Researcher: The target is a fluoroacetyl-CoA-specific thioesterase-like domain-containing protein from Chloroflexota: MLAKEFKIGELYSTTFTVTNDMTINRSGRQNAEVLSTPSLLNLMEMCTIEASDQYLNDEYTTVGYAVDKMRHLAPTLPGGTVKISATLTNVDNNKLTYSIEATEEGKNIGFAIHKRAIIPK

The starting binder is a nanobody, numbered sequentially along its chain: EVQLVESGGGLVQPGGSLTLSCAASGSISGIILLAWYRQAPGKKRELVAGIVSIGTTFYMDSVKGRFTISRDNAKNSVYLQMNSLRAEDTAVYYCAARDISSTTDPYWGQGTLVTVSS

Where is the site?

Modeller: Mostly on the target's strands, where hydrophobic L11 and F111 lie among polar K83, S85, T87, T89, S99 and E101, with loop residues I8 and G106 also taking part. All structures here are computer models, and every binding outcome is predicted from them, not measured.

Researcher: What does F58G+T104G do, in the binder's CDR2 and CDR3?

Modeller: It ranks lower than the start. Neither sequence has a reliable placement on the target, so contacts cannot explain why.

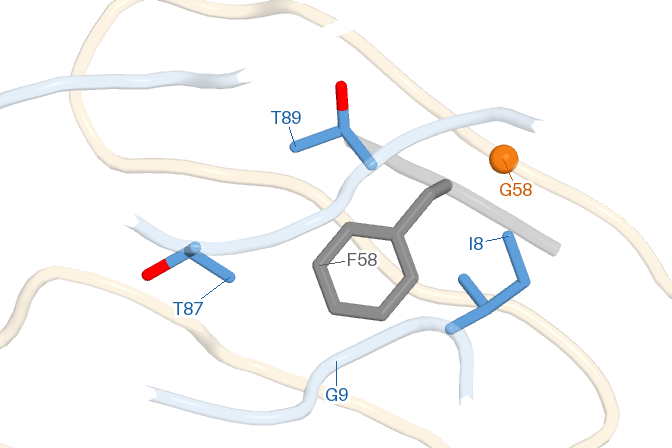
F58G is shown with the old side chain gray, the new residue orange, and target I8, G9, T87 and T89 blue. Dashes in these pictures mark polar contacts in a single prediction; only those that persist from model to model count as bonds in the text.

Researcher: And F58G alone?

Modeller: Predicted binding is again weaker. The placement remains uncertain, but losing the aromatic ring, or gaining glycine's flexibility, appears costly by itself.

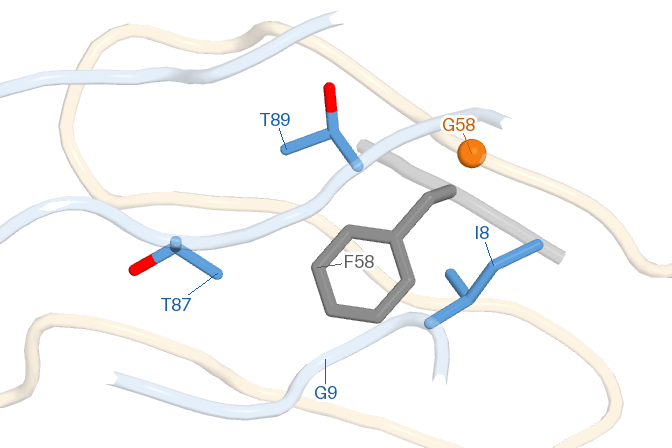
F58G is shown with target I8, G9, T87 and T89.

Researcher: What about L33Q in CDR1?

Modeller: This candidate ranks far higher and becomes the parent sequence, on which further mutations are built. The nanobody now has a credible placement, with its Q33 hydrogen-bonding to the backbone of target G9. Leucine's side chain cannot do that, so the amide may help settle the orientation.

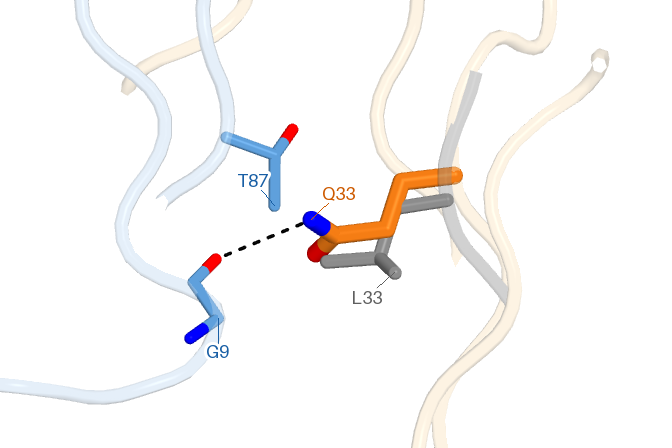
L33Q appears with target G9 and T87.

Researcher: How does I32M+T103Y fare, in CDR1 and CDR3?

Modeller: It ranks far lower. Both original residues rest against target L11, and the candidate has no dependable placement. Longer or bulkier side chains may not fit there, though neither mutation can be singled out.

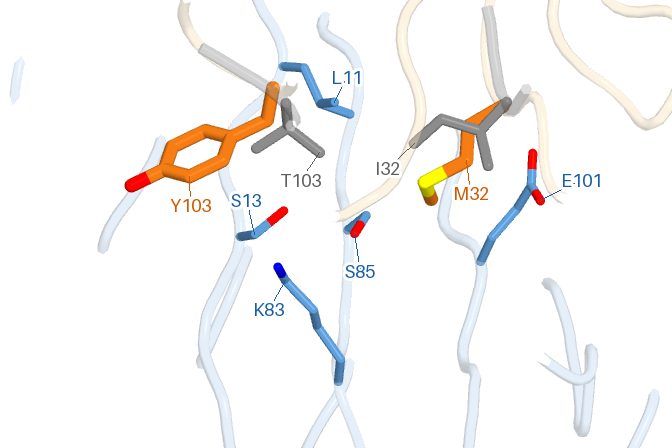
I32M+T103Y appears with target L11, K83, S85 and E101.

Researcher: And I54F+T103W, in CDR2 and CDR3?

Modeller: Predicted binding is much weaker. In the parent sequence, I54 lies against target E101 and F111, and binder T103 against target L11. With two large aromatics the binding mode becomes uncertain, possibly through crowding at either spot.

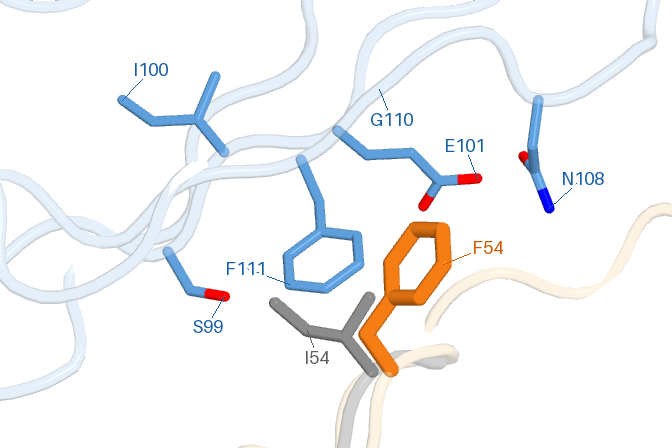
I54F is drawn with target S99, E101 and F111.

Researcher: What happens with V52T in CDR2?

Modeller: It ranks higher and is carried forward. Threonine keeps valine's contact with target T87 and adds a hydrogen bond to target S99. A hydroxyl on a side chain of nearly the same shape plausibly suits this polar patch.

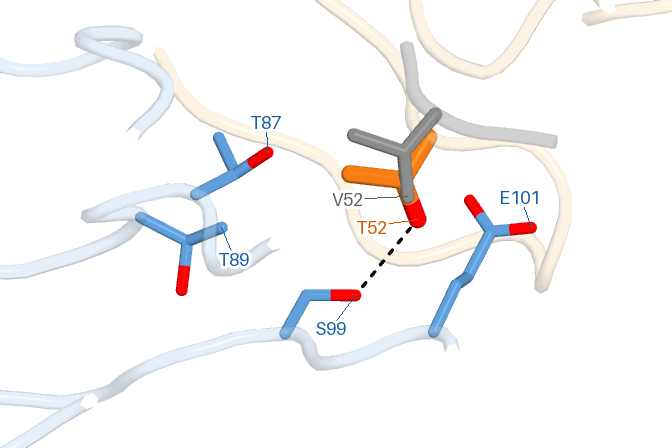
V52T is drawn with target T87, T89, S99 and E101.

Researcher: What about T103G in the binder's CDR3?

Modeller: The ranking is essentially unchanged, so the parent sequence stays. Glycine gives up threonine's contact with target L11, suggesting that this contact contributes little.

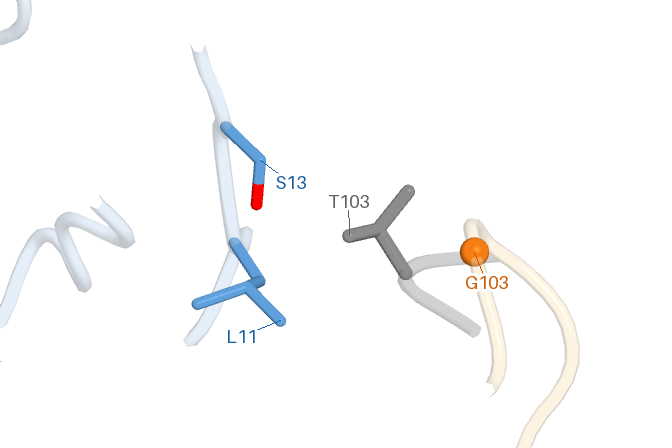
Binder T103G is shown with target L11 and S13.

Researcher: And T52Q+S102I, in CDR2 and CDR3?

Modeller: That pair ranks lower. Binder Q52 hydrogen-bonds to target T87, but the bond to target S99 disappears, as does binder F58's contact with T87. Binder position 102 has no lasting contact before or after. The longer glutamine may be the disturbance, although it is not isolated here.

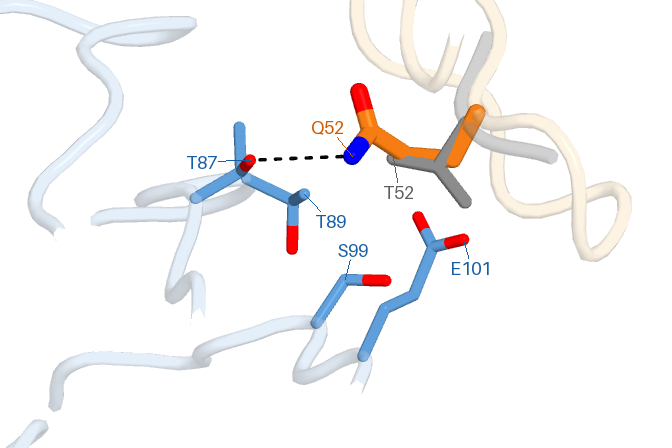
T52Q is shown with target T87, T89, S99 and E101.

Researcher: How about F58N+T103L, in the same two loops?

Modeller: Predicted binding is far weaker, with no trustworthy placement. Binder F58 normally covers target I8, G9, T87 and T89, a broad patch that small, polar asparagine probably cannot span. That agrees with F58G, but the leucine replacing threonine beside target L11 could also contribute.

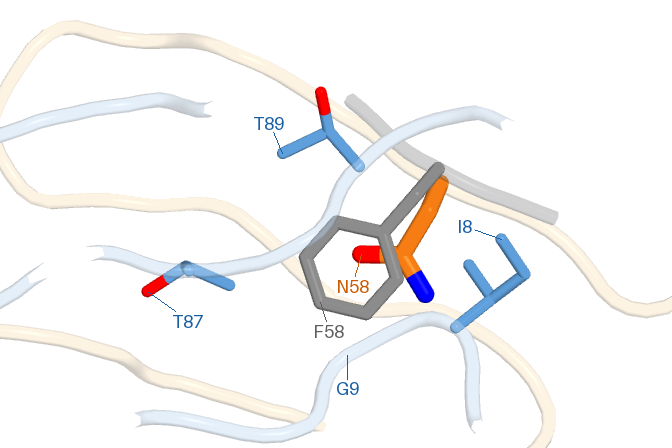
F58N appears with target I8, G9, T87 and T89.

Researcher: What does I54S do in CDR2?

Modeller: It ranks about level and is not kept. Serine still touches target F111 and adds a hydrogen bond to target E101, perhaps offsetting the loss of isoleucine's hydrophobic surface.

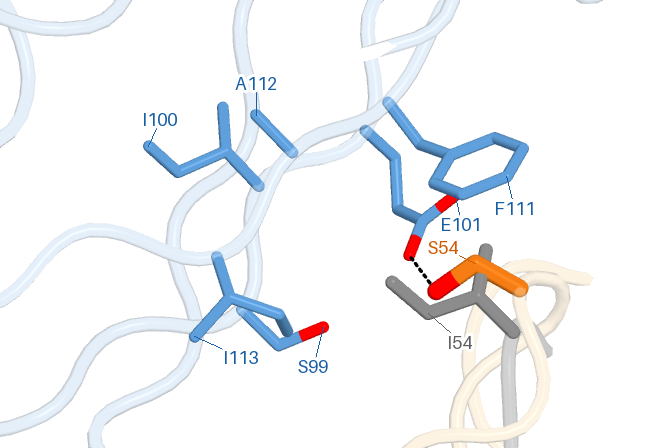
I54S appears with target S99, E101 and F111.

Researcher: And T57A, further along CDR2?

Modeller: Predicted binding hardly changes, and threonine stays. Either residue only grazes target T89, so there seems to be little to lose.

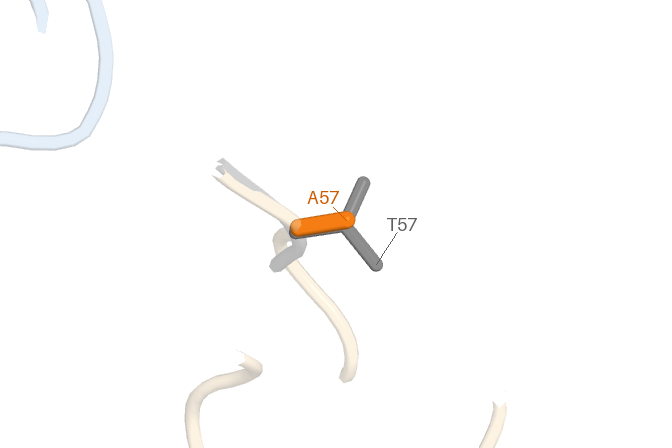
T57A is shown, with no target residue near enough to draw.

Researcher: What about T57L+T103L?

Modeller: This candidate ranks lower. Binder position 57 still brushes target T89, and position 103 still meets target L11, so the contacts do not explain the drop. The placement survives T103L here, which suggests that F58N had a part in losing it earlier.

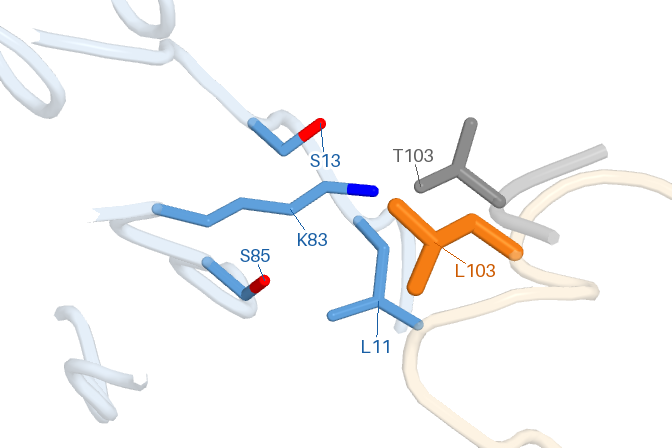
Binder T103L is drawn with target L11, S13, K83 and S85.

Researcher: How does I32L+R98A fare, in CDR1 and CDR3?

Modeller: Predicted binding is stronger, and both mutations join the parent sequence. Binder I32 rests on target L11 and R98 skims it, yet neither replacement keeps a persistent target contact. Instead, binder I100 shifts from target T103 to L11, binder I31 gains target N108, and binder Q33 moves its hydrogen bond from target G9 to T87. The benefit may come from the loops settling differently, and cannot be assigned to either mutation alone.

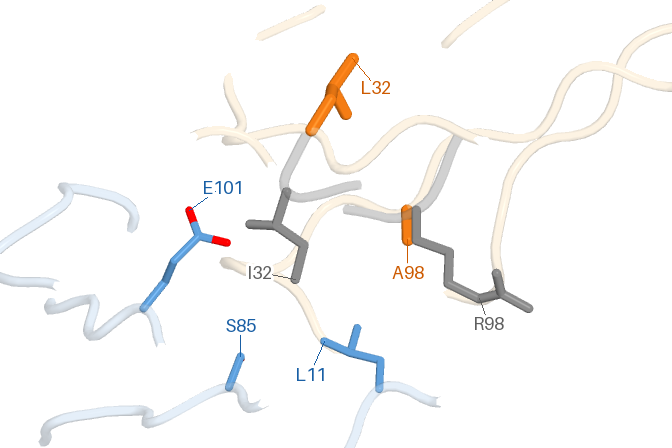
I32L+R98A is drawn with target L11, S85 and E101.

Researcher: And S101R in CDR3?

Modeller: It ranks lower. Serine fits against target T103 and G106, whereas arginine keeps only G106, and binder Q33 regains its bond to the backbone of target G9. The long, charged side chain may nudge the nanobody out of its new arrangement.

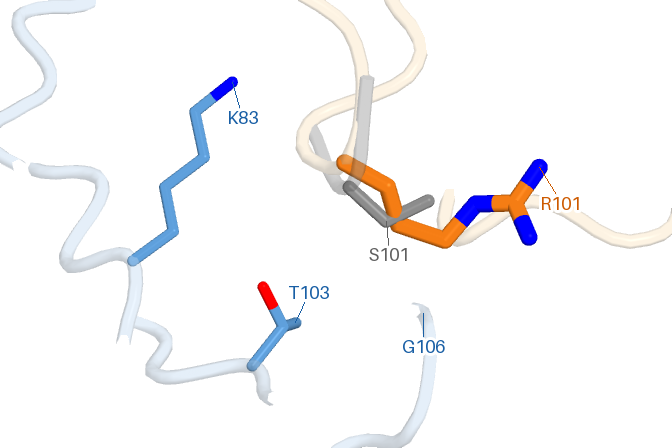
S101R is shown with target K83, T103 and G106.

Researcher: What does S53R do in CDR2?

Modeller: Predicted binding is much weaker. Serine's hydrogen bond to target E101 gives way to a salt bridge with it and contact with target N108. Meanwhile binder I31 loses N108, and binder I100 loses both target L11 and its backbone hydrogen bond to target S85. Older contacts return, including binder I100 with target T103 and binder Q33 with target G9. Accommodating arginine apparently costs more across the interface than the charge pair gains.

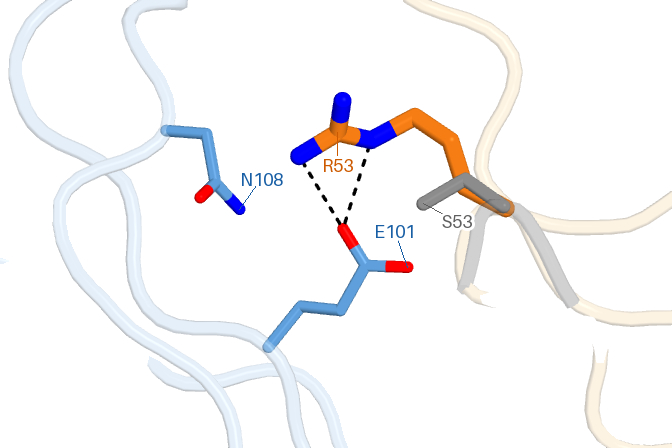
S53R is shown with target E101 and N108.

Researcher: How about T52Y, next door?

Modeller: It ranks far lower and cannot be placed reliably. In the current parent sequence, T52 only lightly touches target T87, S99 and E101. Light contact need not mean spare room, and tyrosine is probably too large.

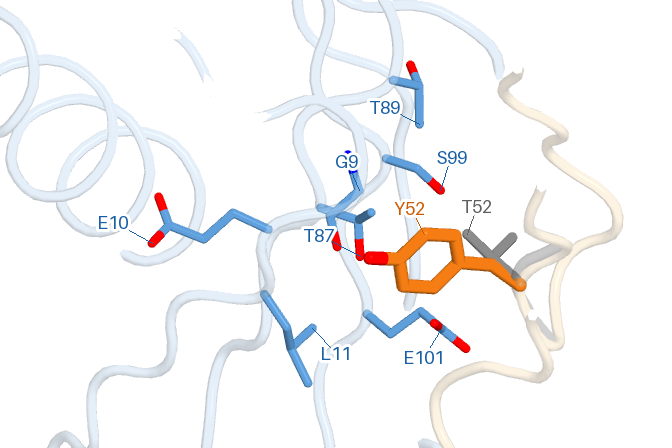
T52Y is overlaid on the parent sequence's pose, with target T87, T89, S99 and E101.

Researcher: And I31V in CDR1?

Modeller: The two rank about equally, so isoleucine remains. It sits against target K107 and N108, while the shorter valine just brushes target T103, G106 and N108. Slight trimming seems tolerated here.

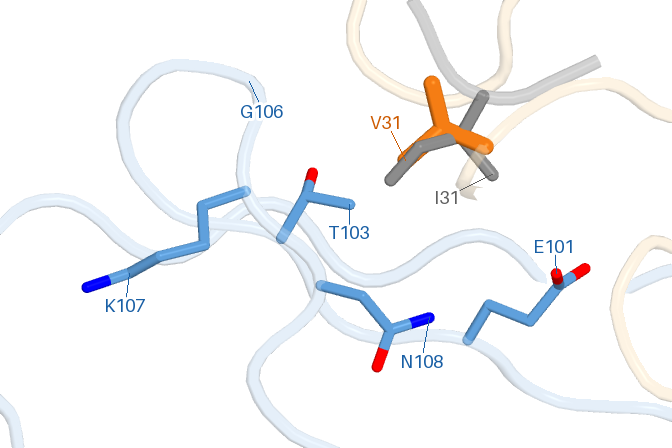
I31V appears with target T103, G106, K107 and N108.

Researcher: What about I31Q+T52Y?

Modeller: Predicted binding is far weaker. No clear binding mode remains to compare with binder I31's packing against target K107 and N108, or binder T52's light contacts. T52Y alone has a similar effect, so this says little about I31Q.

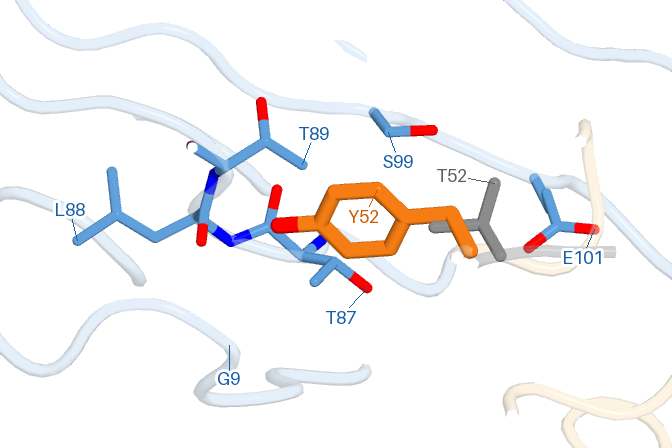
T52Y from this candidate is overlaid on the parent sequence's pose, with target T87, T89, S99 and E101.

Researcher: Which candidate is best overall?

Modeller: The one carrying I32L+L33Q+V52T+R98A, which ranks far higher than the start, with moderate confidence in its predicted interface: EVQLVESGGGLVQPGGSLTLSCAASGSISGILQLAWYRQAPGKKRELVAGITSIGTTFYMDSVKGRFTISRDNAKNSVYLQMNSLRAEDTAVYYCAAADISSTTDPYWGQGTLVTVSS

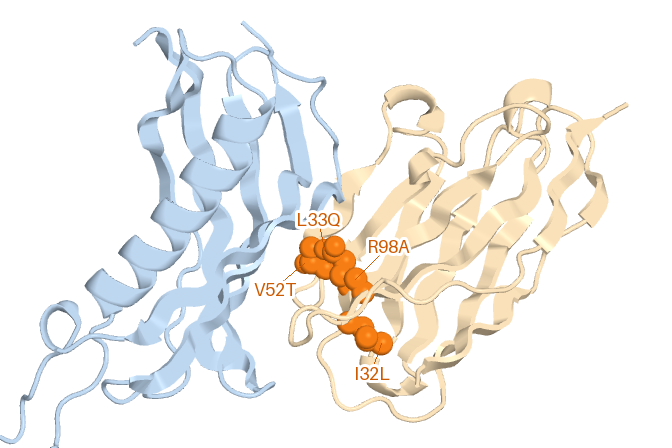
The whole complex shows the target pale blue, the binder pale orange, and side chains differing from the start as orange spheres.

Researcher: What does this target want from a binder?

Modeller: The predictions favor hydrogen-bonding partners for its polar strands, supported by hydrophobic packing. On the binder, that means glutamine at 33 for target T87, compact threonine at 52, and serine at 53 for target E101. They also favor aromatic F58 across target I8, G9, T87 and T89, a small residue at binder 101, and L32 together with A98.

In the model, binder I100 covers target L11 and bonds through its backbone to target K83 and S85, while binder T56 bonds to target S99 and framework L47 meets target I8. No mutation tests those three positions. Binder positions 31, 54, 57 and 103 each tolerate a smaller residue.

The predictions argue against removing the binder's ring at 58, or placing tyrosine at 52 or arginine at 53 or 101, even where a salt bridge can form. Larger residues at binder 103 also warrant caution, though that evidence comes only from paired mutations.